# Substitutions in a minibinder against a bacterial exonuclease domain-containing protein

The target is a bacterial exonuclease domain-containing protein, and the sequence here may be just one domain of it. The binding site spans helices, a strand and loops, mixing aromatic, aliphatic and charged side chains.

Target sequence: MDFLAIDVETANSDMASICQIGFVIYENGQIKKEWSSLINPEDYFDFWNESIHNITEDDVIESPKFPEVYKLLKQNLENYICVCHTHFDRVSINRTCEKYGLPSIQNNWIDTAKVARRCWNEFAYKGYGLAYEN

Starting 94-residue minibinder: MEKQKQALEQAIDKLEDLLENSDLKAEIRESVEIVQGRILQLLKKADAGDPQFGALYRMFMSGEHLKKMEAVAEKVEASDDLKDMIQDLKDAIN

Predicted complex (target, then binder):
Amino acid sequence: MDFLAIDVETANSDMASICQIGFVIYENGQIKKEWSSLINPEDYFDFWNESIHNITEDDVIESPKFPEVYKLLKQNLENYICVCHTHFDRVSINRTCEKYGLPSIQNNWIDTAKVARRCWNEFAYKGYGLAYEN
Amino acid sequence: MEKQKQALEQAIDKLEDLLENSDLKAEIRESVEIVQGRILQLLKKADAGDPQFGALYRMFMSGEHLKKMEAVAEKVEASDDLKDMIQDLKDAIN
């Protein structure tokens, strides 16, 4: 099955405060494409979220804002069934589109842990870690 | 970690059911969404095998998030289900 696995991090409790996006495209059981970016959420960072992902305001100050990556996201997400660990990633993207007055990305989501659980653990280490080579 | 992970997974399911199947006041809905987002972040850490998971779980259960969950549980029709959810999370602390 061909699919796109996606993961996001947020700066605070607002699900539209995306500060990182990463995705991996699988075709025929193999990775076709990997992409990730830190995102300037134009919002504050709270203590809990910084404790969770270790991304700070200083890390993203020169990163692209969500509208700058929207076209790339739209082009990739609309061509694949999108898989996320839970609905968090789907809702975060949709609310961030609303925040910037951008059209919602029209795609199919699978957000059941059952289908993506094992692949997701591998994705979280590999895709995410490549974006964070510090 | 496996007991805590199962409690988090069950909590996500209960909170999602509440968000989908109840007519919540806006303030309550916002509080439920915040709590669910925090639980989802913890579950990602558990699934990744992150060595910080145990400390993050205890921090979650000892702070404002626990108080917020308890306040929400008192204000919804599914009060008993949410109280059971909170107790399961507490029992998993060990």

All structures and outcomes described here come from computational prediction and assessment of the interface, not from measurement. Each variant is built on and compared with the reference, the best design so far. Substitutions are always in the binder.

## 1. Positions 5, 9 and 33

Problem: What happens with tyrosine in place of Lys5 and lysine in place of both Glu9 and Glu33?

Solution: The variant is predicted to bind far worse, so the starting design remains the reference. Binder Glu9 and Glu33 form salt bridges with target Arg117 and Arg95, respectively. Both are lost, and Lys33 puts a positive charge beside target Arg95. These costs probably outweigh any relief from removing Lys5, a like charge near target Arg117.

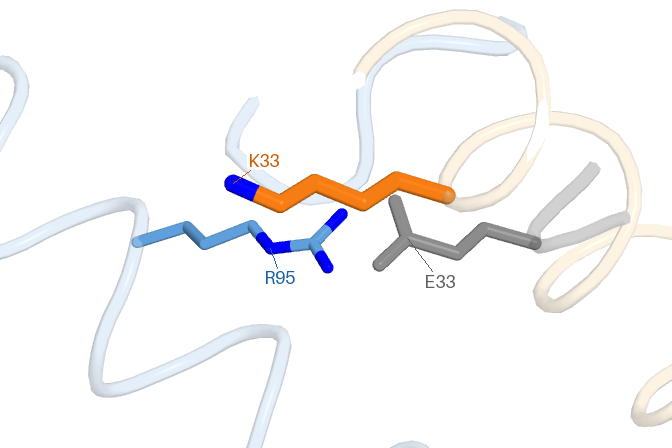
Lysine (new, orange) in place of Glu33 (old, gray), beside target Arg95 (blue). Each close-up shows one of several predicted models, with close polar atoms joined by dashes; only those that persist from model to model count as bonds in the text.

## 2. Positions 33, 42 and 47

Problem: How does the binder fare with phenylalanine in place of Glu33, arginine in place of Leu42 and valine in place of Asp47?

Solution: It scores far below the reference and is dropped. The original residues provide, respectively, a salt bridge to target Arg95, packing against target Trp48 and a hydrogen bond to target His85. Each replacement changes that chemistry, but the variant cannot be placed reliably, so its contacts are unknown.

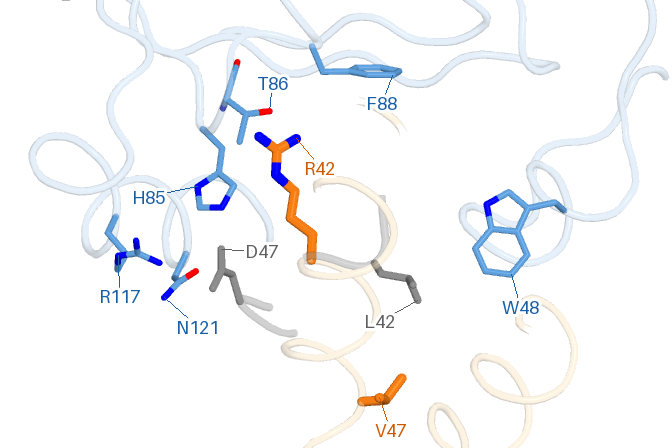
Arginine in place of Leu42 and valine in place of Asp47, laid onto the reference pose near target Trp48, His85 and Arg117.

## 3. Positions 9, 41 and 60

Problem: What follows from isoleucine in place of both Glu9 and Phe60, with methionine in place of Gln41?

Solution: The combination is computed to be strongly unfavorable and is discarded. No dependable binding arrangement emerges. Plausible costs include the salt bridge from binder Glu9 to target Arg117, along with Gln41's hydrogen bond and Phe60's aromatic packing, both with target Trp48.

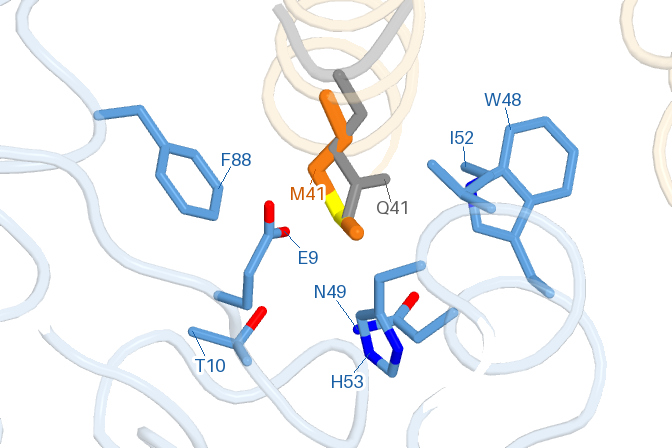
Methionine in place of Gln41, among target Trp48, Ile52 and Phe88.

## 4. Positions 45 and 47

Problem: What is the effect of leucine in place of Lys45 and glutamate in place of Asp47?

Solution: The pair is expected to reduce affinity and is not kept. Lys45 lies against target Ile52 and hydrogen-bonds to its backbone, whereas leucine, lacking a side-chain donor, only grazes it. Glutamate preserves Asp47's charge but loses its hydrogen bond and packing with target His85 as the binder shifts, so length may matter here.

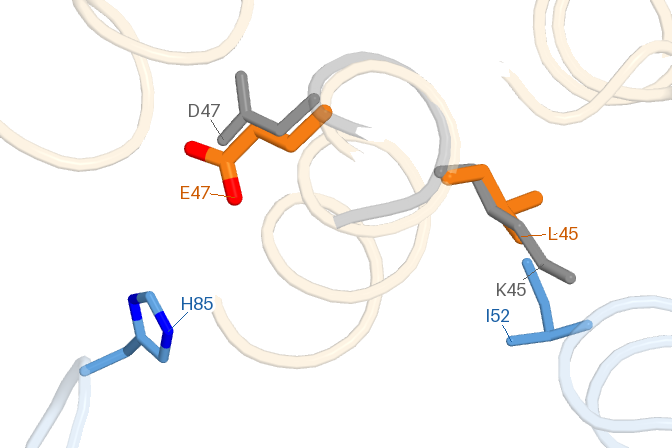
Leucine in place of Lys45 and glutamate in place of Asp47 near target Ile52 and His85, with the old binder laid onto the new pose.

## 5. Positions 30 and 40

Problem: What happens with aspartate in place of Glu30 and histidine in place of Leu40?

Solution: This variant is predicted to bind better and becomes the reference. Histidine retains leucine's packing against target Thr86 and Phe88, and its polar ring adds a hydrogen bond to that threonine. Position 30 has no lasting contact either way. Binder Lys44 also gains a salt bridge to target Glu9, while Arg38 loses one to target Asp46. Neither substitution can be credited alone.

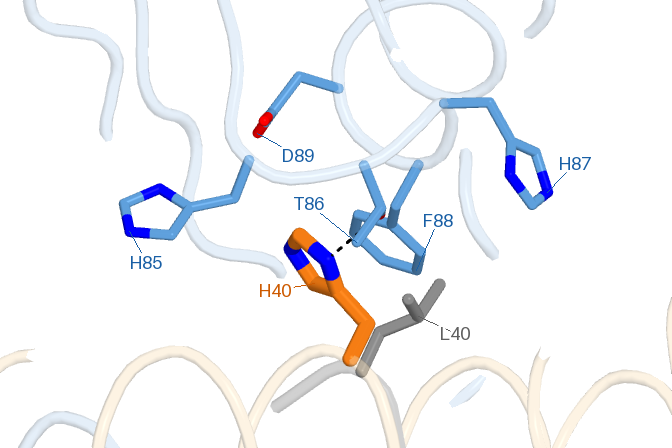
Histidine in place of Leu40, beside target Thr86 and Phe88.

## 6. Positions 34 and 60

Problem: How do tyrosine in place of Ile34 and tryptophan in place of Phe60 affect the design?

Solution: They make a poorer predicted binder, and the reference stands. The larger side chains keep their respective partners, target Ser13 and Trp48. Despite new polar contacts elsewhere, binder Leu42 loses target Trp48 and Met59 loses target Phe47, suggesting that the added bulk disturbs neighboring packing.

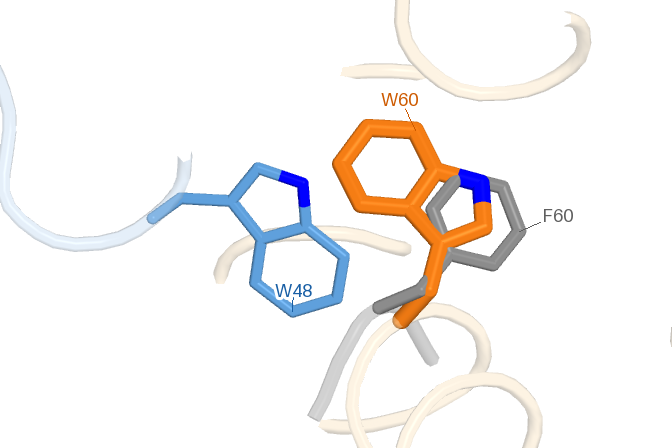
Tryptophan in place of Phe60, beside target Trp48.

## 7. Positions 32, 39 and 40

Problem: What comes of isoleucine in place of Val32, methionine in place of Ile39 and leucine in place of His40?

Solution: The variant scores about level with the reference and is not adopted. Positions 32 and 39 make no persistent target contact. Leucine still rests against target Thr86 and Phe88 but lacks the hydrogen bond, a loss perhaps offset by binder Arg38 engaging target Asp46 and Asn49.

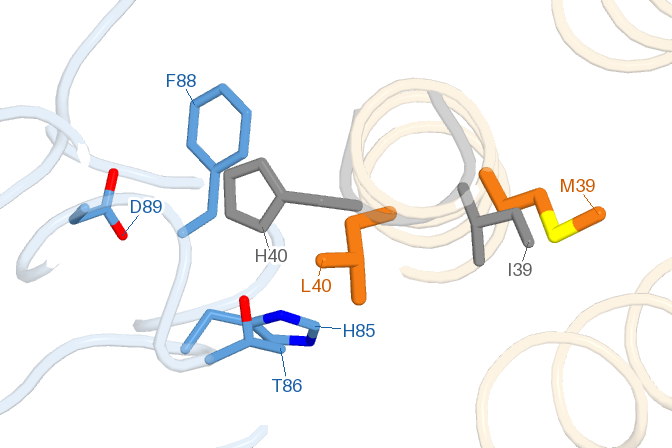
Methionine in place of Ile39 and leucine in place of His40, with target Thr86 and Phe88.

## 8. Positions 37 and 60

Problem: What do tryptophan in place of Gly37 and isoleucine in place of Phe60 do?

Solution: They are expected to reduce affinity greatly and are left behind. Gly37 only brushes target Phe88, while tryptophan presses against it and target Met15. Ile60 still meets target Trp48. The binder moves, losing Glu33's salt bridge to target Arg95 and His40's hydrogen bond to target Thr86, possibly because the large ring needs room.

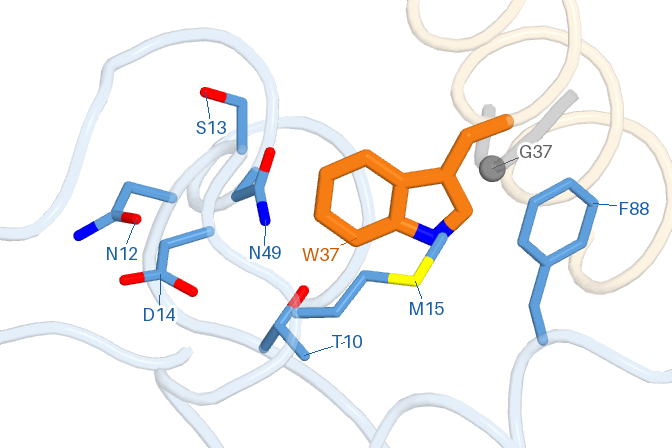
Tryptophan in place of Gly37, near target Met15 and Phe88.

## 9. Positions 39 and 40

Problem: What about methionine in place of Ile39 and leucine in place of His40, leaving Val32 alone?

Solution: Predicted binding is essentially unchanged, and the reference stays. Met39 has no stable target partner. Leucine gives up the hydrogen bond but contacts target Thr86, His87 and Phe88, and binder Arg38 again pairs with target Asp46. Comparison with variant 7 suggests that isoleucine at 32 matters little in this setting.

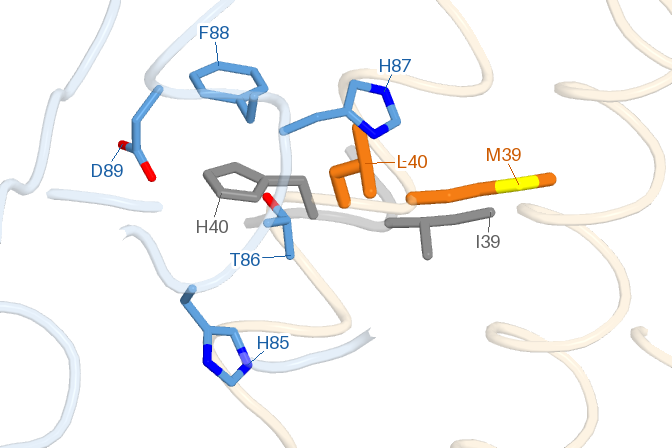
Methionine in place of Ile39 and leucine in place of His40, with target Thr86, His87 and Phe88.

## 10. Positions 13, 40 and 59

Problem: What results from glutamate in place of Asp13, leucine in place of His40 and arginine in place of Met59?

Solution: This much poorer predicted binder is set aside. In a shifted pose, Leu40 keeps target Phe88 but loses Thr86, and Glu13 just reaches target Arg117. Arg59 retains target Trp48 but trades methionine's packing against target Phe47 for a hydrogen bond to Ser51. Since variants 7 and 9 tolerate Leu40, suspicion falls on its companions.

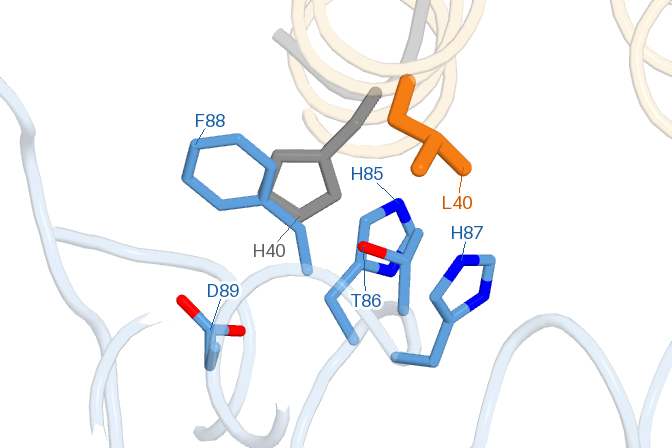
Leucine in place of His40, near target Thr86 and Phe88.

## 11. Positions 42 and 56

Problem: How does the design respond to phenylalanine in place of Leu42 and methionine in place of Leu56?

Solution: It is predicted to bind much worse, so neither is retained. In the reference, Leu42 sits against target Trp48, and Leu56 against target Ser51 and Ile52. Both replacements are hydrophobic, which hints that shape matters, but the variant's placement is too uncertain to show how.

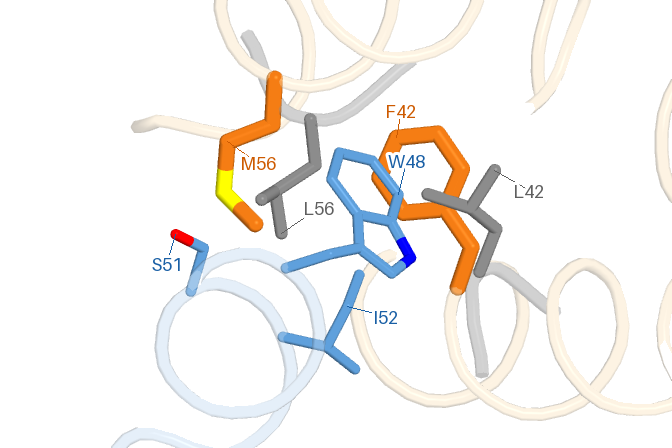
Phenylalanine in place of Leu42 and methionine in place of Leu56, with target Trp48, Ser51 and Ile52.

## 12. Positions 33, 36 and 40

Problem: What happens with tryptophan in place of Glu33, asparagine in place of Gln36 and serine in place of His40?

Solution: The set is computed to be roughly neutral and is not carried forward. Trp33 exchanges the salt bridge to target Arg95 for nonpolar contact with target Met15, Phe88 and Val91. The shorter Asn36 leaves target His87, and Ser40 keeps a hydrogen bond to target Thr86 but loses Phe88. Gains and losses may cancel.

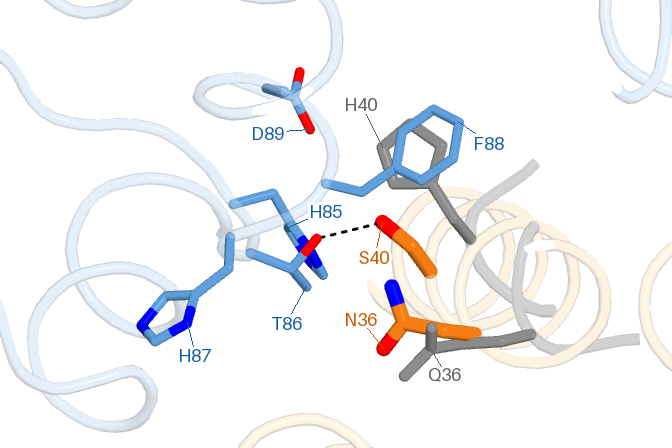
Asparagine in place of Gln36 and serine in place of His40, near target Thr86, His87 and Phe88.

## 13. Positions 24, 32 and 67

Problem: What is the effect of aspartate in place of Leu24, isoleucine in place of Val32 and glutamate in place of Lys67?

Solution: The variant scores far above the reference and replaces it. These positions, in a loop, helix 2 and helix 4, hold no steady contact before or after, so direct contacts do not explain the gain. The binder repositions: its Lys3 and Gln4 reach target Phe47, while Met59 leaves target Phe47 and Trp48. The effect is presumably indirect.

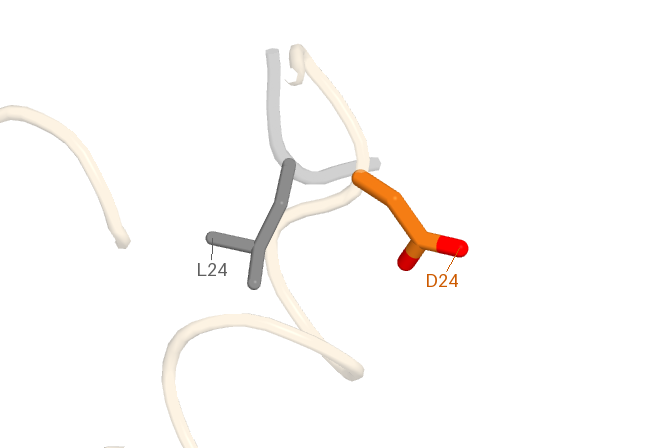
Aspartate in place of Leu24, with the old binder laid onto the new pose and no target residue near enough to draw.

## 14. Positions 33, 43 and 44

Problem: What follows from lysine in place of Glu33, phenylalanine in place of Leu43 and arginine in place of Lys44?

Solution: They are computed to be highly unfavorable and are dropped. In the reference, Lys44 forms salt bridges with target Asp7 and Glu9 and hydrogen-bonds to the backbone of target Val8, while Leu43 skims target Thr86 and Arg117. Larger replacements may fit poorly, and Lys33 may repel target Arg95, though no trustworthy pose confirms either idea.

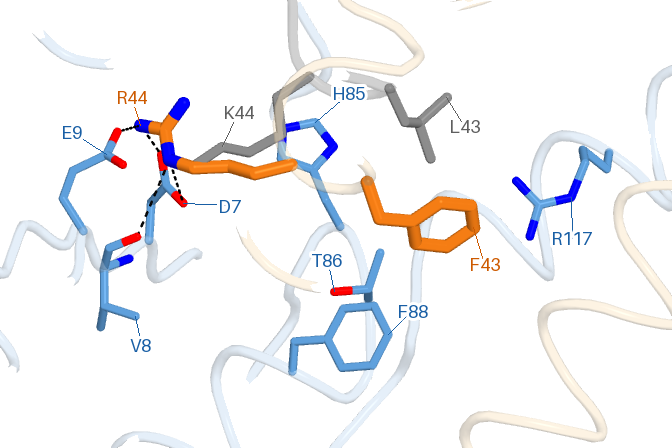
Phenylalanine in place of Leu43 and arginine in place of Lys44, with target Asp7, Glu9, His85 and Arg117.

## 15. Positions 36 and 45

Problem: How does the binder fare with phenylalanine in place of Gln36 and serine in place of Lys45?

Solution: It scores far below the reference, which is retained. Position 36 loses its glancing contact with target Phe88, and the short serine loses Lys45's packing and backbone hydrogen bond with target Ile52. The binder shifts, rearranging helix 1's contacts. Together with variant 4, this suggests that lysine's reach matters.

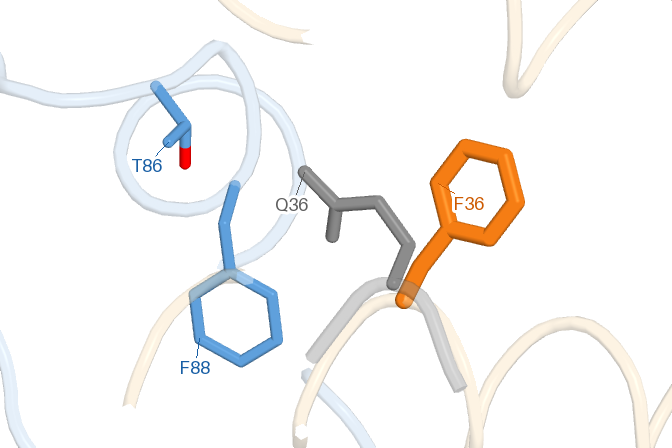
Phenylalanine in place of Gln36, with target Thr86 and Phe88.

## 16. Positions 36 and 40

Problem: What comes of isoleucine in place of Gln36 and leucine in place of His40?

Solution: The pair is expected to enhance affinity and gives the new reference. Ile36 makes no lasting contact, and Leu40 meets target Thr86 and Phe88 without histidine's hydrogen bond. The benefit may lie nearby: binder Arg38 pairs with target Asp46, Gln41 reaches target Phe88 and Leu43 reaches target His85. Some contacts lapse, including Lys44's hydrogen bond to target Val8.

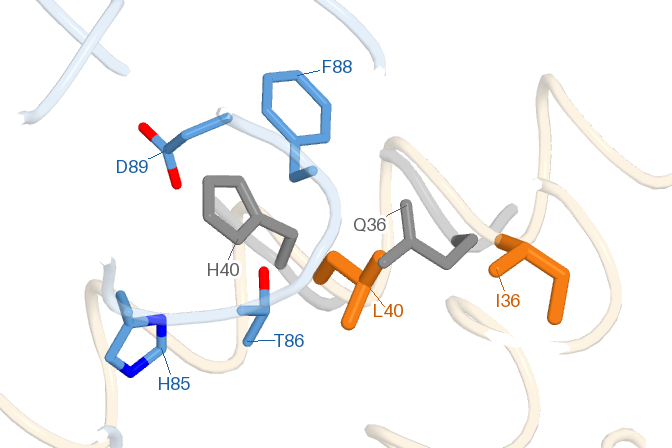
Isoleucine in place of Gln36 and leucine in place of His40, with target His85, Thr86 and Phe88.

## The resulting design

Variant 16 is the best overall, with a confidently modelled interface and far better predicted binding than the start. It carries Asp24, Asp30, Ile32, Ile36 and Glu67, with position 40 back to leucine.

Final sequence: MEKQKQALEQAIDKLEDLLENSDDKAEIRDSIEIVIGRILQLLKKADAGDPQFGALYRMFMSGEHLEKMEAVAEKVEASDDLKDMIQDLKDAIN

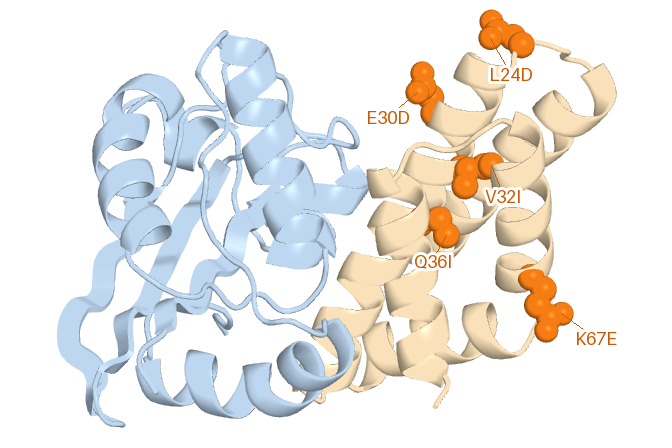
The final complex, with the target pale blue, the binder pale orange and side chains that differ from the start as orange spheres.

## What this target wants from a binder

The predictions favor an interface built on binder helix 2, supported by helices 1, 3 and 5. Because substitutions come in groups, individual preferences are inferences.

Charges are best matched: binder Glu33 to target Arg95, Arg38 to target Asp46, Lys44 to target Asp7 and Glu9, and Asp47 to target Arg117. Hydrogen-bonding side chains are favored at Gln41, Lys45 and Asp47, facing target Trp48, Ile52 and His85, respectively. Leucine suits positions 42 and 56 beside target Trp48, while position 40 accepts leucine, histidine or serine against target Thr86.

The predictions disfavor combinations that put lysine at 33, add bulk at 37 or 42, or remove Lys45. They also reward attention beyond the contact surface, since none of the retained substitutions steadily touches the target.